# An antibody Fv against acyl carrier protein

Acyl carrier protein is a small, acidic protein that holds growing acyl chains during fatty acid synthesis.

Target sequence: MERAEIISQILAILEDVAEVSPEDVNENSVLMDDLDLSSMEILTIVADLEETFGLRIPEKELRNFVTIGDLVDYLAANAG

Starting Fv: VH: QVQLQQSGAELVKPGASVKLSCKASGYTITIDTVYWVKQRPGQGLEWIGEIRTYSGKTNFNEKFKSKATLTVDKSSSTAYMQLSSLTSEDSAVYYCTRILATGYWGQGTLVTVSA VL: DIQMTQSPASLSVSVGETVTITCRASENVDRFVAWYQQKQGKSPQLLVYAASKLADGVPSRFSGSGSGTQYSLKINSLQSEDFGSYYCQHYKDKPMTFGGGTKLEIK

In silico complex, binder last:
Amino acid sequence: MERAEIISQILAILEDVAEVSPEDVNENSVLMDDLDLSSMEILTIVADLEETFGLRIPEKELRNFVTIGDLVDYLAANAG
Amino acid sequence: QVQLQQSGAELVKPGASVKLSCKASGYTITIDTVYWVKQRPGQGLEWIGEIRTYSGKTNFNEKFKSKATLTVDKSSSTAYMQLSSLTSEDSAVYYCTRILATGYWGQGTLVTVSA
Amino acid sequence: DIQMTQSPASLSVSVGETVTITCRASENVDRFVAWYQQKQGKSPQLLVYAASKLADGVPSRFSGSGSGTQYSLKINSLQSEDFGSYYCQHYKDKPMTFGGGTKLEIK
């Protein structure tokens, strides 16, 4: 799956969970500080990503997700 | 493995302040939120507030906004909560938790206010 | 503030029974609900988040469900280690609030 398609899916989930405008988001966007996401919201987004991509993300991986790019990198490596 | 070690029990007089600590060990976590929760004996749980370990941004339950001050020392992986102007209503066990650190809670710190 | 009304407050059950604990939010919390278990003398631990997602390491006999204002935690085939207190919590808005708790006791 191409990175652009992965990003598109992440943005759809972000808009649904946090009402984030997709036009202002890029791979360098920091989940908590730039997008104002709480830890519980990040858990919820990850649960939605698991469902969308048909995979399980161990909770130990969540500490590594600082930016959108980190999510994209993980999904590109593991969903394919 | 991640562990949250909270500071020891406090016995303090009304009107004093106390500073509780919550130290993470076993892994360096760069992004998380530290939640602080109050539990009075035999009662339920109250969310006090939270602090983001990356930015230091805080959010508070309005009930505790003038009572609690939250800080983080990134170099020691330690979060702090200071409780001010203590009264008997502040006597409780206080927990810290880091959800993205596999849902671990600290062991709790008992604060007893009174003679 | 959003209030979480949890029921029952206590429940006396036997090992092997199925238990359902419910939580009603005072307004729509849109699946932003977590459940916690607190065993006697211990700290709480996360069981469920996003209404229905099990935290890692939680046995599959636990399940969460619900939408809108109505949420449930179900424990199938209760085990001896499941006795203790259970709390729901919303994280839709600040402040996050907990239900009053359900104490699960051996019958």
């Amino acid at each position: 799956m191409e990175r652009a398609e992965i990003i598109s899916q992440i943005l759809a989930i972000l808009e649904d969970v946090a009402e984030v405008s997709p036009e202002d988001v890029n791979e360098n966007s920091v989940l908590m500080d730039d997008l104002d996401l709480s830890s519980m919201e990040i858990l919820t987004i990850v649960a939605d990503l698991e469902e969308t991509f048909g995979l399980r993300i161990p909770e130990k991986e969540l500490r590594n997700f600082v930016t959108i790019g980190d999510l994209v990198d993980y999904l590109a490596a593991n969903a394919g | 493995q991640v562990q949250l070690q909270q500071s020891g029990a406090e016995l303090v007089k009304p009107g004093a302040s106390v500073k509780l600590s919550c130290k993470a060990s076993g892994y360096t976590i760069t992004i998380d939120t530290v939640y602080w929760v109050k539990q009075r004996p035999g009662q339920g749980l109250e969310w006090i507030g939270e602090i983001r370990t990356y930015s230091g941004k805080t959010n508070f339950n309005e009930k505790f906004k003038s009572k609690a001050t939250l800080t983080v020392d990134k170099s020691s992986s330690t979060a702090y909560m200071q409780l001010s102007s203590l009264t008997s209503e502040d006597s409780a066990v206080y927990y810290c938790t880091r959800i993205l650190a596999t849902g671990y809670w600290g062991q709790g710190t008992l604060v007893t206010v009174s003679a | 503030d959003i209030q979480m009304t949890q029921s029952p407050a206590s429940l006396s059950v036997s090992v092997g029974e199925t238990v359902t604990i419910t939580c009603r939010a005072s307004e729509n919390v849109d699946r932003f609900v977590a459940w916690y278990q607190q065993k006697q003398g211990k700290s709480p631990q996360l069981l469920v988040y996003a209404a229905s997602k099990l935290a890692d390491g939680v046995p599959s006999r636990f399940s969460g469900s619900g939408s809108g204002t109505q949420y449930s935690l179900k424990i199938n085939s209760l085990q001896s280690e499941d006795f203790g207190s259970y709390y729901c919590q919303h994280y839709k808005d600040k402040p996050m609030t907990f239900g009053g708790g359900t104490k699960l006791e051996i019958k």

The site spans helical residues, including Ser39, Met40, Leu43, Thr44 and Glu59, and loop residues such as Asp36, Arg56 and Val66. Antibody residues carry H: (heavy) or L: (light), target residues have no prefix, and numbering is sequential along each chain.

All structures and outcomes here come from modelling, with nothing measured in an assay. Each mutant is compared with the parent sequence, the best design up to that point.

## H:p.Ile31Phe and L:p.Tyr49Leu

This mutant is predicted to leave binding about unchanged. In CDR-H1, H:Phe31 keeps the isoleucine's contact with Val66 and also reaches Val30 and Asp33. Framework residue L:Leu49 adds Met40 to the tyrosine's contact with Leu43. H:Arg52 stops packing against Met32, which may offset these gains. Neither edit is kept.

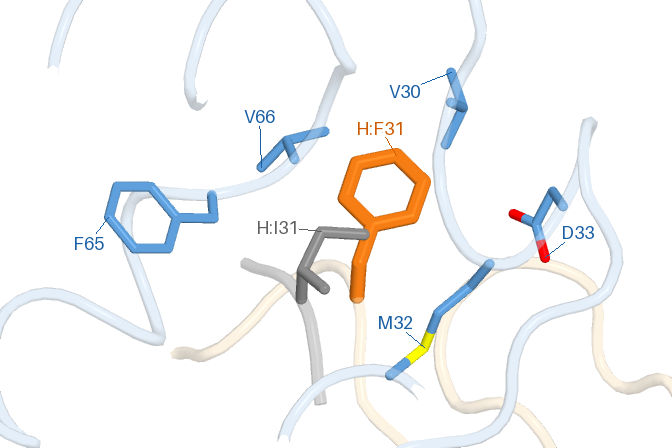
H:p.Ile31Phe near Val30, Asp33 and Val66, with the old side chain gray, the new one orange and target residues blue. Dashes in these pictures mark polar contacts in a single prediction; the text follows the consensus of the predictions, so the two can differ.

## H:p.Ser55Asn, H:p.Leu100Arg, L:p.Phe32Tyr and L:p.Tyr91Arg

Predicted binding weakens greatly, and the parent sequence stays. In the parent, H:Ser55 hydrogen-bonds to Asp33, H:Leu100 lies against Ser39 and Leu62, L:Phe32 meets Val17 and Thr44, and L:Tyr91 covers Met40 while bonding to Thr44. The mutant has no reliable pose to inspect. Placing arginines from CDR-H3 and CDR-L3 against largely nonpolar surface is plausibly costly, since a buried charge must shed water.

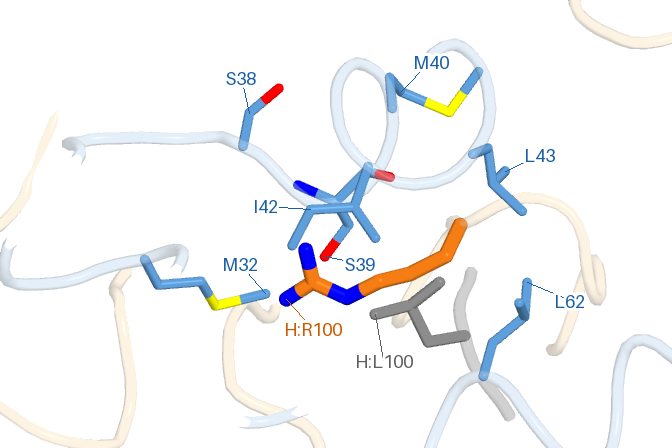
H:p.Leu100Arg, laid onto the parent's pose, near Ser39, Leu43 and Leu62.

## L:p.Asp56Gly and L:p.Tyr91Ile

The pair is predicted to weaken binding sharply and is discarded. In CDR-L2, L:Asp56 forms a salt bridge with Arg56, which glycine cannot, and makes backbone hydrogen bonds with Glu59. Isoleucine at L:91 lacks the hydroxyl that bonds to Thr44. With the mutant's placement uncertain, the contacts cannot show which edit matters.

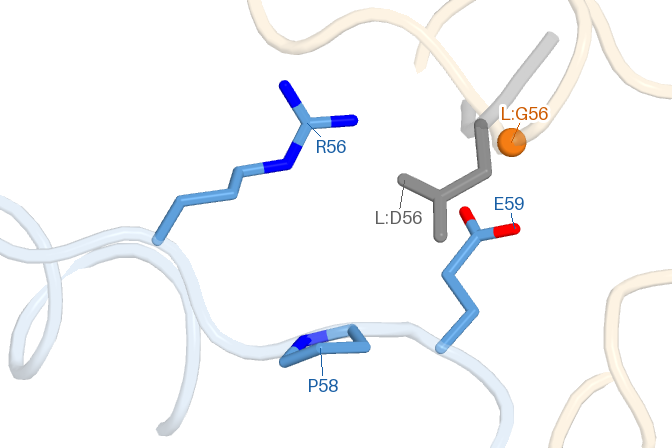
L:p.Asp56Gly beside Arg56, Pro58 and Glu59.

## H:p.Ile31His and L:p.Lys53Arg

Together these edits are predicted to strengthen binding, and both enter the parent sequence. H:His31 rests on Val66 as isoleucine does. In CDR-L2, L:Arg53 retains the lysine's contact with Ala47, adds salt bridges to Glu50 and Glu59, and hydrogen-bonds to the Ile57 backbone, although it also presses against the like-charged Arg56. Its broad guanidinium group suits neighboring carboxylates, but its contribution cannot be separated from the histidine's.

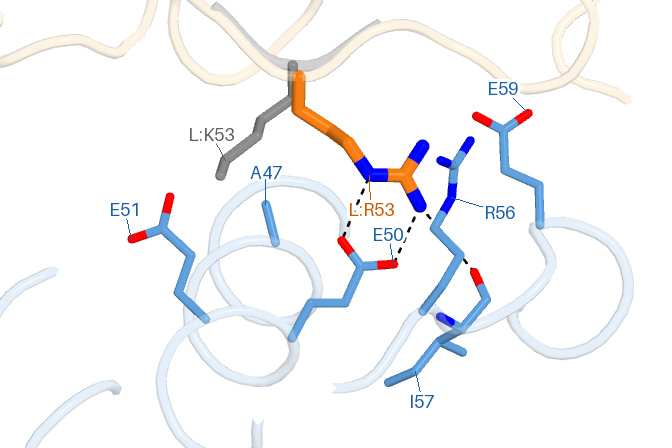
L:p.Lys53Arg among Ala47, Glu50, Arg56, Ile57 and Glu59.

## L:p.Phe32Trp and L:p.Tyr49Met

Little changes in predicted binding, so neither edit is retained. The larger L:Trp32 in CDR-L1 adds Glu41 to its contacts with Val17 and Thr44. L:Met49 keeps Leu43 and reaches Met40, but gives up the hydrogen bond that tyrosine makes to Glu59 in this parent. The heavy chain gains bonds around Ser39 while losing some packing, suggesting an even trade.

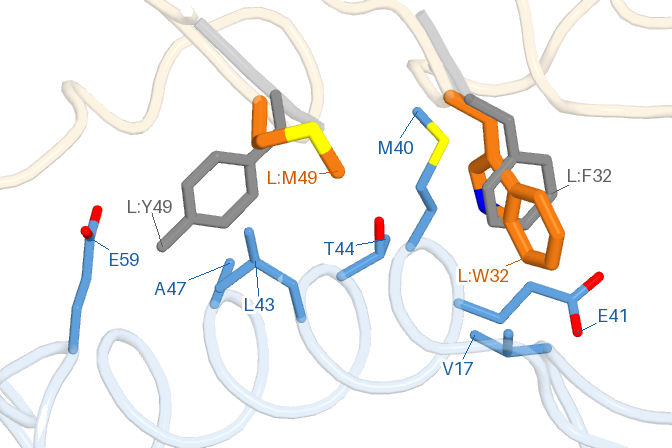
L:p.Phe32Trp and L:p.Tyr49Met near Val17, Met40, Glu41, Leu43 and Glu59.

## H:p.Tyr35Leu, H:p.Leu100Tyr, L:p.Ala50Leu and L:p.Leu54Tyr

Much weaker binding is predicted, and the mutant is set aside. H:Leu100 nestles among Met32, Ser39, Ile42, Leu43 and Leu62, whereas tyrosine only skims the surface, perhaps because its rigid ring fits poorly. H:Leu35 loses the tyrosine's contact with Met40. In CDR-L2, L:Leu50 still meets Thr44, and L:Tyr54 loses an already faint contact. Lost central packing is a likely cause.

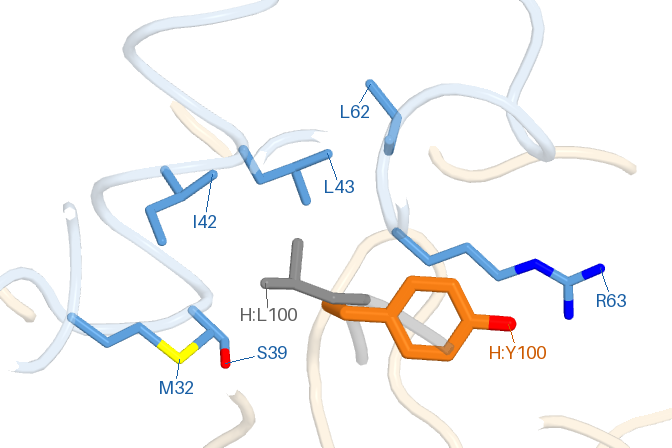
H:p.Leu100Tyr near Met32, Ser39, Ile42, Leu43 and Leu62.

## H:p.Arg52Lys and H:p.Tyr54Thr

These CDR-H2 edits are predicted to be roughly neutral and are not adopted. H:Lys52 preserves the arginine's salt bridge to Asp36 and hydrogen bond to the Met32 backbone, but loses its Met32 packing and Asp33 salt bridge. H:Thr54 hydrogen-bonds to Asp33, which tyrosine only grazes, possibly compensating.

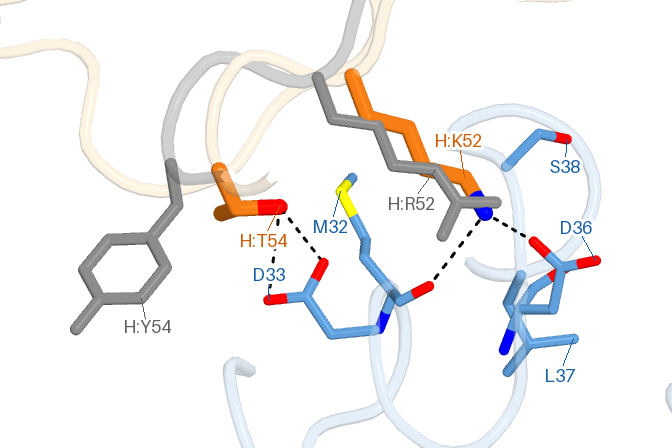
H:p.Arg52Lys and H:p.Tyr54Thr beside Met32, Asp33 and Asp36.

## H:p.Thr33Ser and H:p.Ile99Leu

This mutant is predicted to strengthen binding and becomes the parent sequence. The contacts do not explain why. H:Ser33 in CDR-H1 loses the threonine's hydrogen bonds to Ser39, and H:Leu99 in CDR-H3 packs against Met40 alone, where isoleucine also meets Ser39 and Leu43. Both edits remove β-branching, which might let the loops settle more easily.

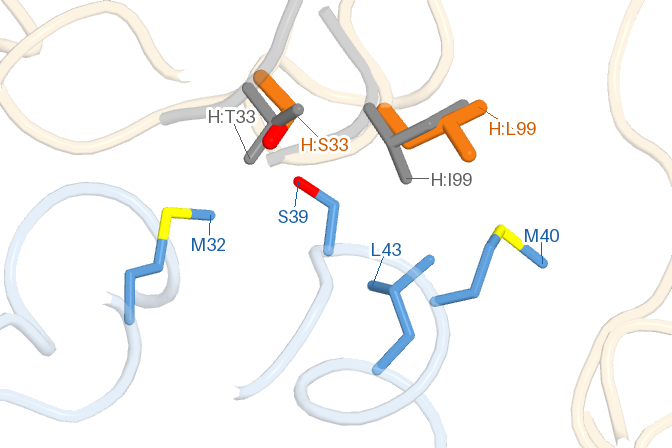
H:p.Thr33Ser and H:p.Ile99Leu near Met32, Ser39, Met40 and Leu43.

## H:p.Thr102Asn, L:p.Asp30Asn, L:p.Phe32Leu and L:p.Tyr91Gly

Stronger binding is predicted, and all four edits are carried forward. In CDR-L1, L:Asn30 removes a negative charge near Asp16 and hydrogen-bonds to the backbone of Asp16 and Val17. L:Leu32 keeps Thr44 and exchanges Val17 for Met40 and Glu41. L:Gly91 gives up the tyrosine's packing and hydrogen bond, while H:Asn102 in CDR-H3 loosens contact with Glu59. H:Leu99 now also reaches Ser39 and Leu43. Relieved repulsion and more room around Met40 may both contribute.

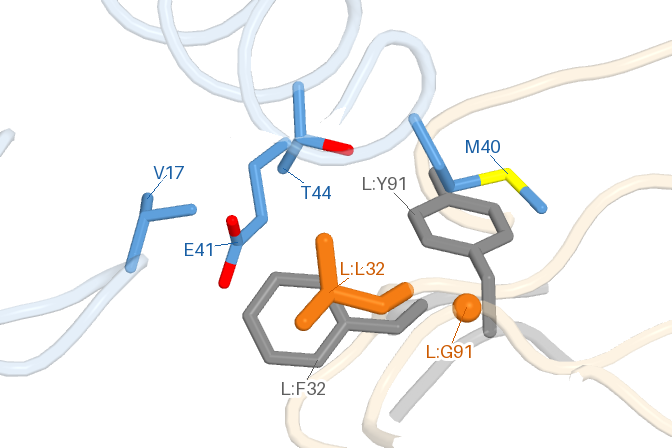
L:p.Phe32Leu and L:p.Tyr91Gly near Val17, Met40, Glu41 and Thr44.

## H:p.Asp32Ser and H:p.Ser55Tyr

The combination is predicted to weaken binding and is dropped. H:32 in CDR-H1 makes only glancing contact as either residue. H:Tyr55 replaces the serine's side-chain hydrogen bond to Asp33 with packing and a backbone bond. Although H:Tyr54 gains Val30 and Val66, H:Leu99 and H:Leu100 lose Ser39, and H:Ile29 loses Arg63. Added bulk at the edge may disturb the central fit.

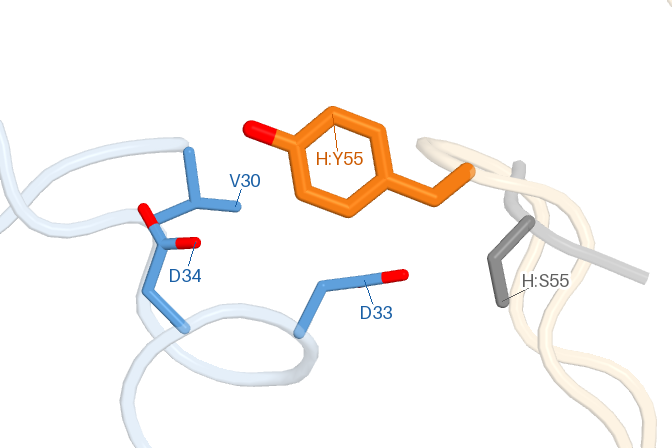
H:p.Ser55Tyr beside Val30, Asp33 and Asp34.

## H:p.Leu99Gln, H:p.Leu100Asp, L:p.Ala55Val and L:p.Gly91Arg

Binding is predicted to weaken greatly, leaving the parent sequence in place. The pose shifts. H:Gln99 retains only Met40, and H:Asp100 scarcely reaches Ser39 and Leu43, losing the leucine's contact with Ile42. L:Arg91 lies against Met40, while L:Val55 in CDR-L2 loses a marginal contact with Glu59. Polar and charged groups probably make poor partners for this hydrophobic surface.

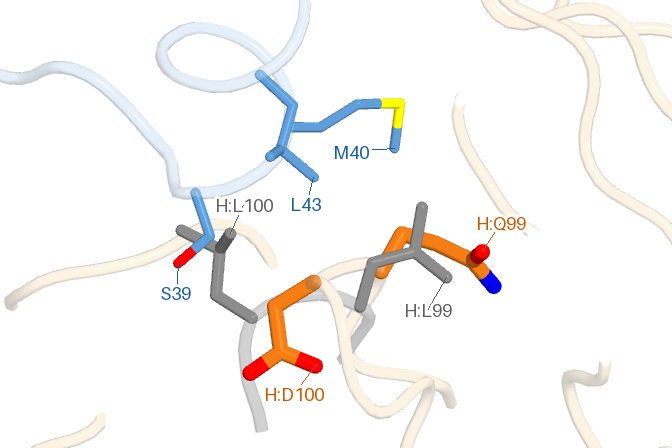
H:p.Leu99Gln and H:p.Leu100Asp near Ser39, Met40 and Leu43, with the parent laid onto the new pose.

## H:p.His31Tyr and H:p.Tyr54Ser

Predicted binding holds about level, and the parent sequence is unchanged. H:Tyr31 extends the histidine's Val66 contact to Val30 and Asp33, much as phenylalanine does. H:Ser54 gains a hydrogen bond to Asp33 while H:Ser55 loses its own, so the aspartate appears simply to change partners.

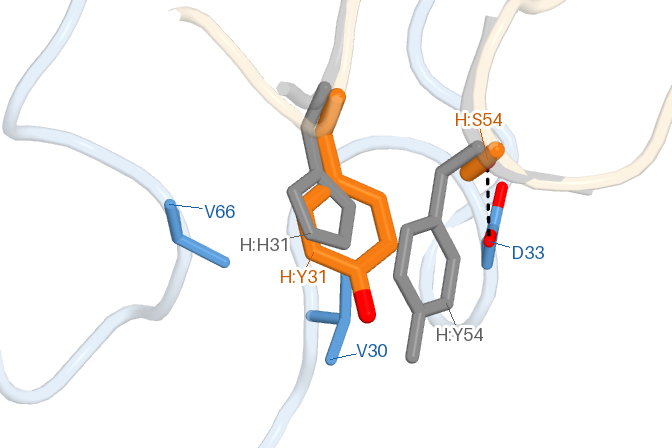
H:p.His31Tyr and H:p.Tyr54Ser near Val30, Asp33 and Val66.

## H:p.Thr30Gly, H:p.His31Gln, L:p.Tyr49Phe and L:p.Lys92Gly

This mutant is predicted to weaken binding and is not kept. H:Gly30 makes little more contact than threonine. H:Gln31 keeps Val66, adds packing on Leu31 and Met32, and bonds to the backbone of Met32 and Phe65. However, L:Phe49 lacks the hydroxyl that bonds to Glu59, and L:Gly92 in CDR-L3 abolishes a salt bridge to Glu19. These losses, with reduced packing on Met40, Leu43 and Arg63, may outweigh the gains.

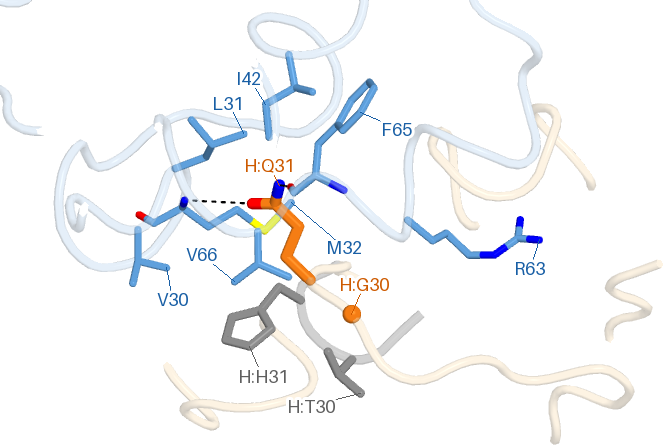
H:p.Thr30Gly and H:p.His31Gln near Met32, Arg63, Phe65 and Val66.

## L:p.Arg53Ser and L:p.Asp56Arg

No appreciable change in binding is predicted, and neither edit is taken up. L:Ser53 loses the Glu50 salt bridge and most contact with Ala47, but also removes a positive charge near Arg56. L:Arg56 forms a salt bridge with Glu59, replacing the aspartate's bridge to target Arg56 and its backbone bonds with Glu59. This mixed-charge patch seems to accept either arrangement.

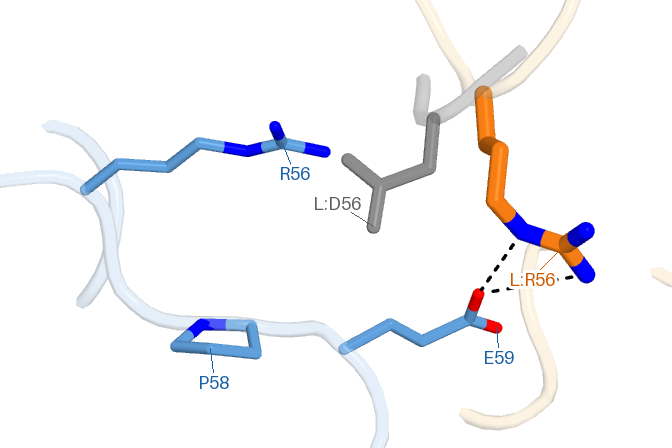
L:p.Asp56Arg beside Arg56, Pro58 and Glu59.

## H:p.Thr28Leu, H:p.Val34Thr, L:p.Val33Leu and L:p.Arg53Ser

The mutant is predicted to bind about as well as the parent sequence, which is retained. Neither CDR-H1 position engages the target steadily before or after, and L:33 in CDR-L1 only brushes Met40. L:Ser53 again gives up both the Glu50 salt bridge and the repulsion from Arg56, suggesting that arginine is dispensable in this parent.

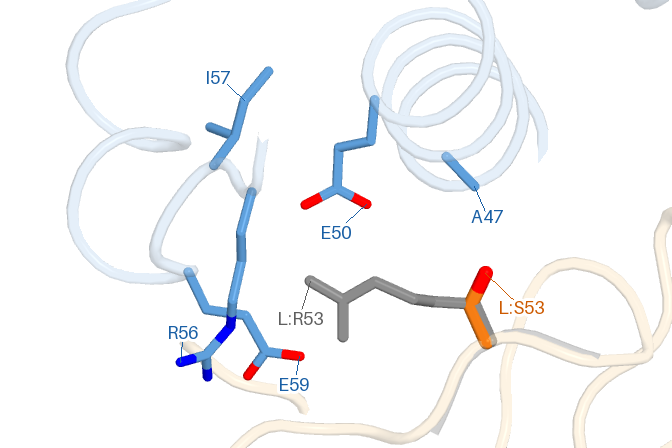
L:p.Arg53Ser near Ala47, Glu50 and Arg56.

## The resulting Fv

The best design combines H:p.Ile31His, H:p.Thr33Ser, H:p.Ile99Leu, H:p.Thr102Asn, L:p.Asp30Asn, L:p.Phe32Leu, L:p.Lys53Arg and L:p.Tyr91Gly. It is predicted to bind far more strongly than the starting Fv, with a confidently modelled interface.

Final Fv: VH: QVQLQQSGAELVKPGASVKLSCKASGYTITHDSVYWVKQRPGQGLEWIGEIRTYSGKTNFNEKFKSKATLTVDKSSSTAYMQLSSLTSEDSAVYYCTRLLANGYWGQGTLVTVSA VL: DIQMTQSPASLSVSVGETVTITCRASENVNRLVAWYQQKQGKSPQLLVYAASRLADGVPSRFSGSGSGTQYSLKINSLQSEDFGSYYCQHGKDKPMTFGGGTKLEIK

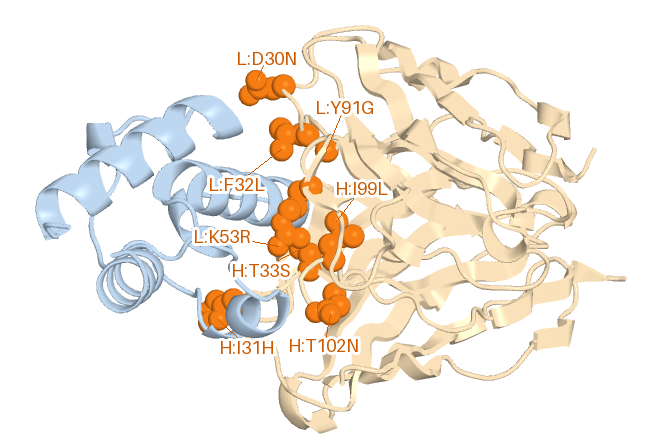
The final complex, with the target pale blue, the Fv pale orange and side chains that differ from the start as orange spheres.

## What this target wants from a binder

The predictions favor aliphatic packing on the surface from Ser39 to Thr44. Leucines at H:99, H:100 and L:32 supply it, helped by L:Ala34, L:Gln89 and L:Met96 around Met40, with glycine leaving room at L:91.

Around this center, the favored design answers the target's acids: H:Arg52 pairs with Asp36, L:Arg31 with Asp16 and Asp48, and L:Lys92 with Glu19. H:Ser55 and L:Tyr49 offer hydroxyls to Asp33 and Glu59, and neutral L:Asn30 suits the backbone near Asp16. Positions H:31, H:54, L:53 and L:56 appear more permissive, and extra peripheral contact does not reliably help.

The predictions disfavor charged or aromatic residues at H:100, arginine or isoleucine at L:91, and larger replacements for H:Ser55. Each was tried only alongside other edits, so these cautions remain inferences.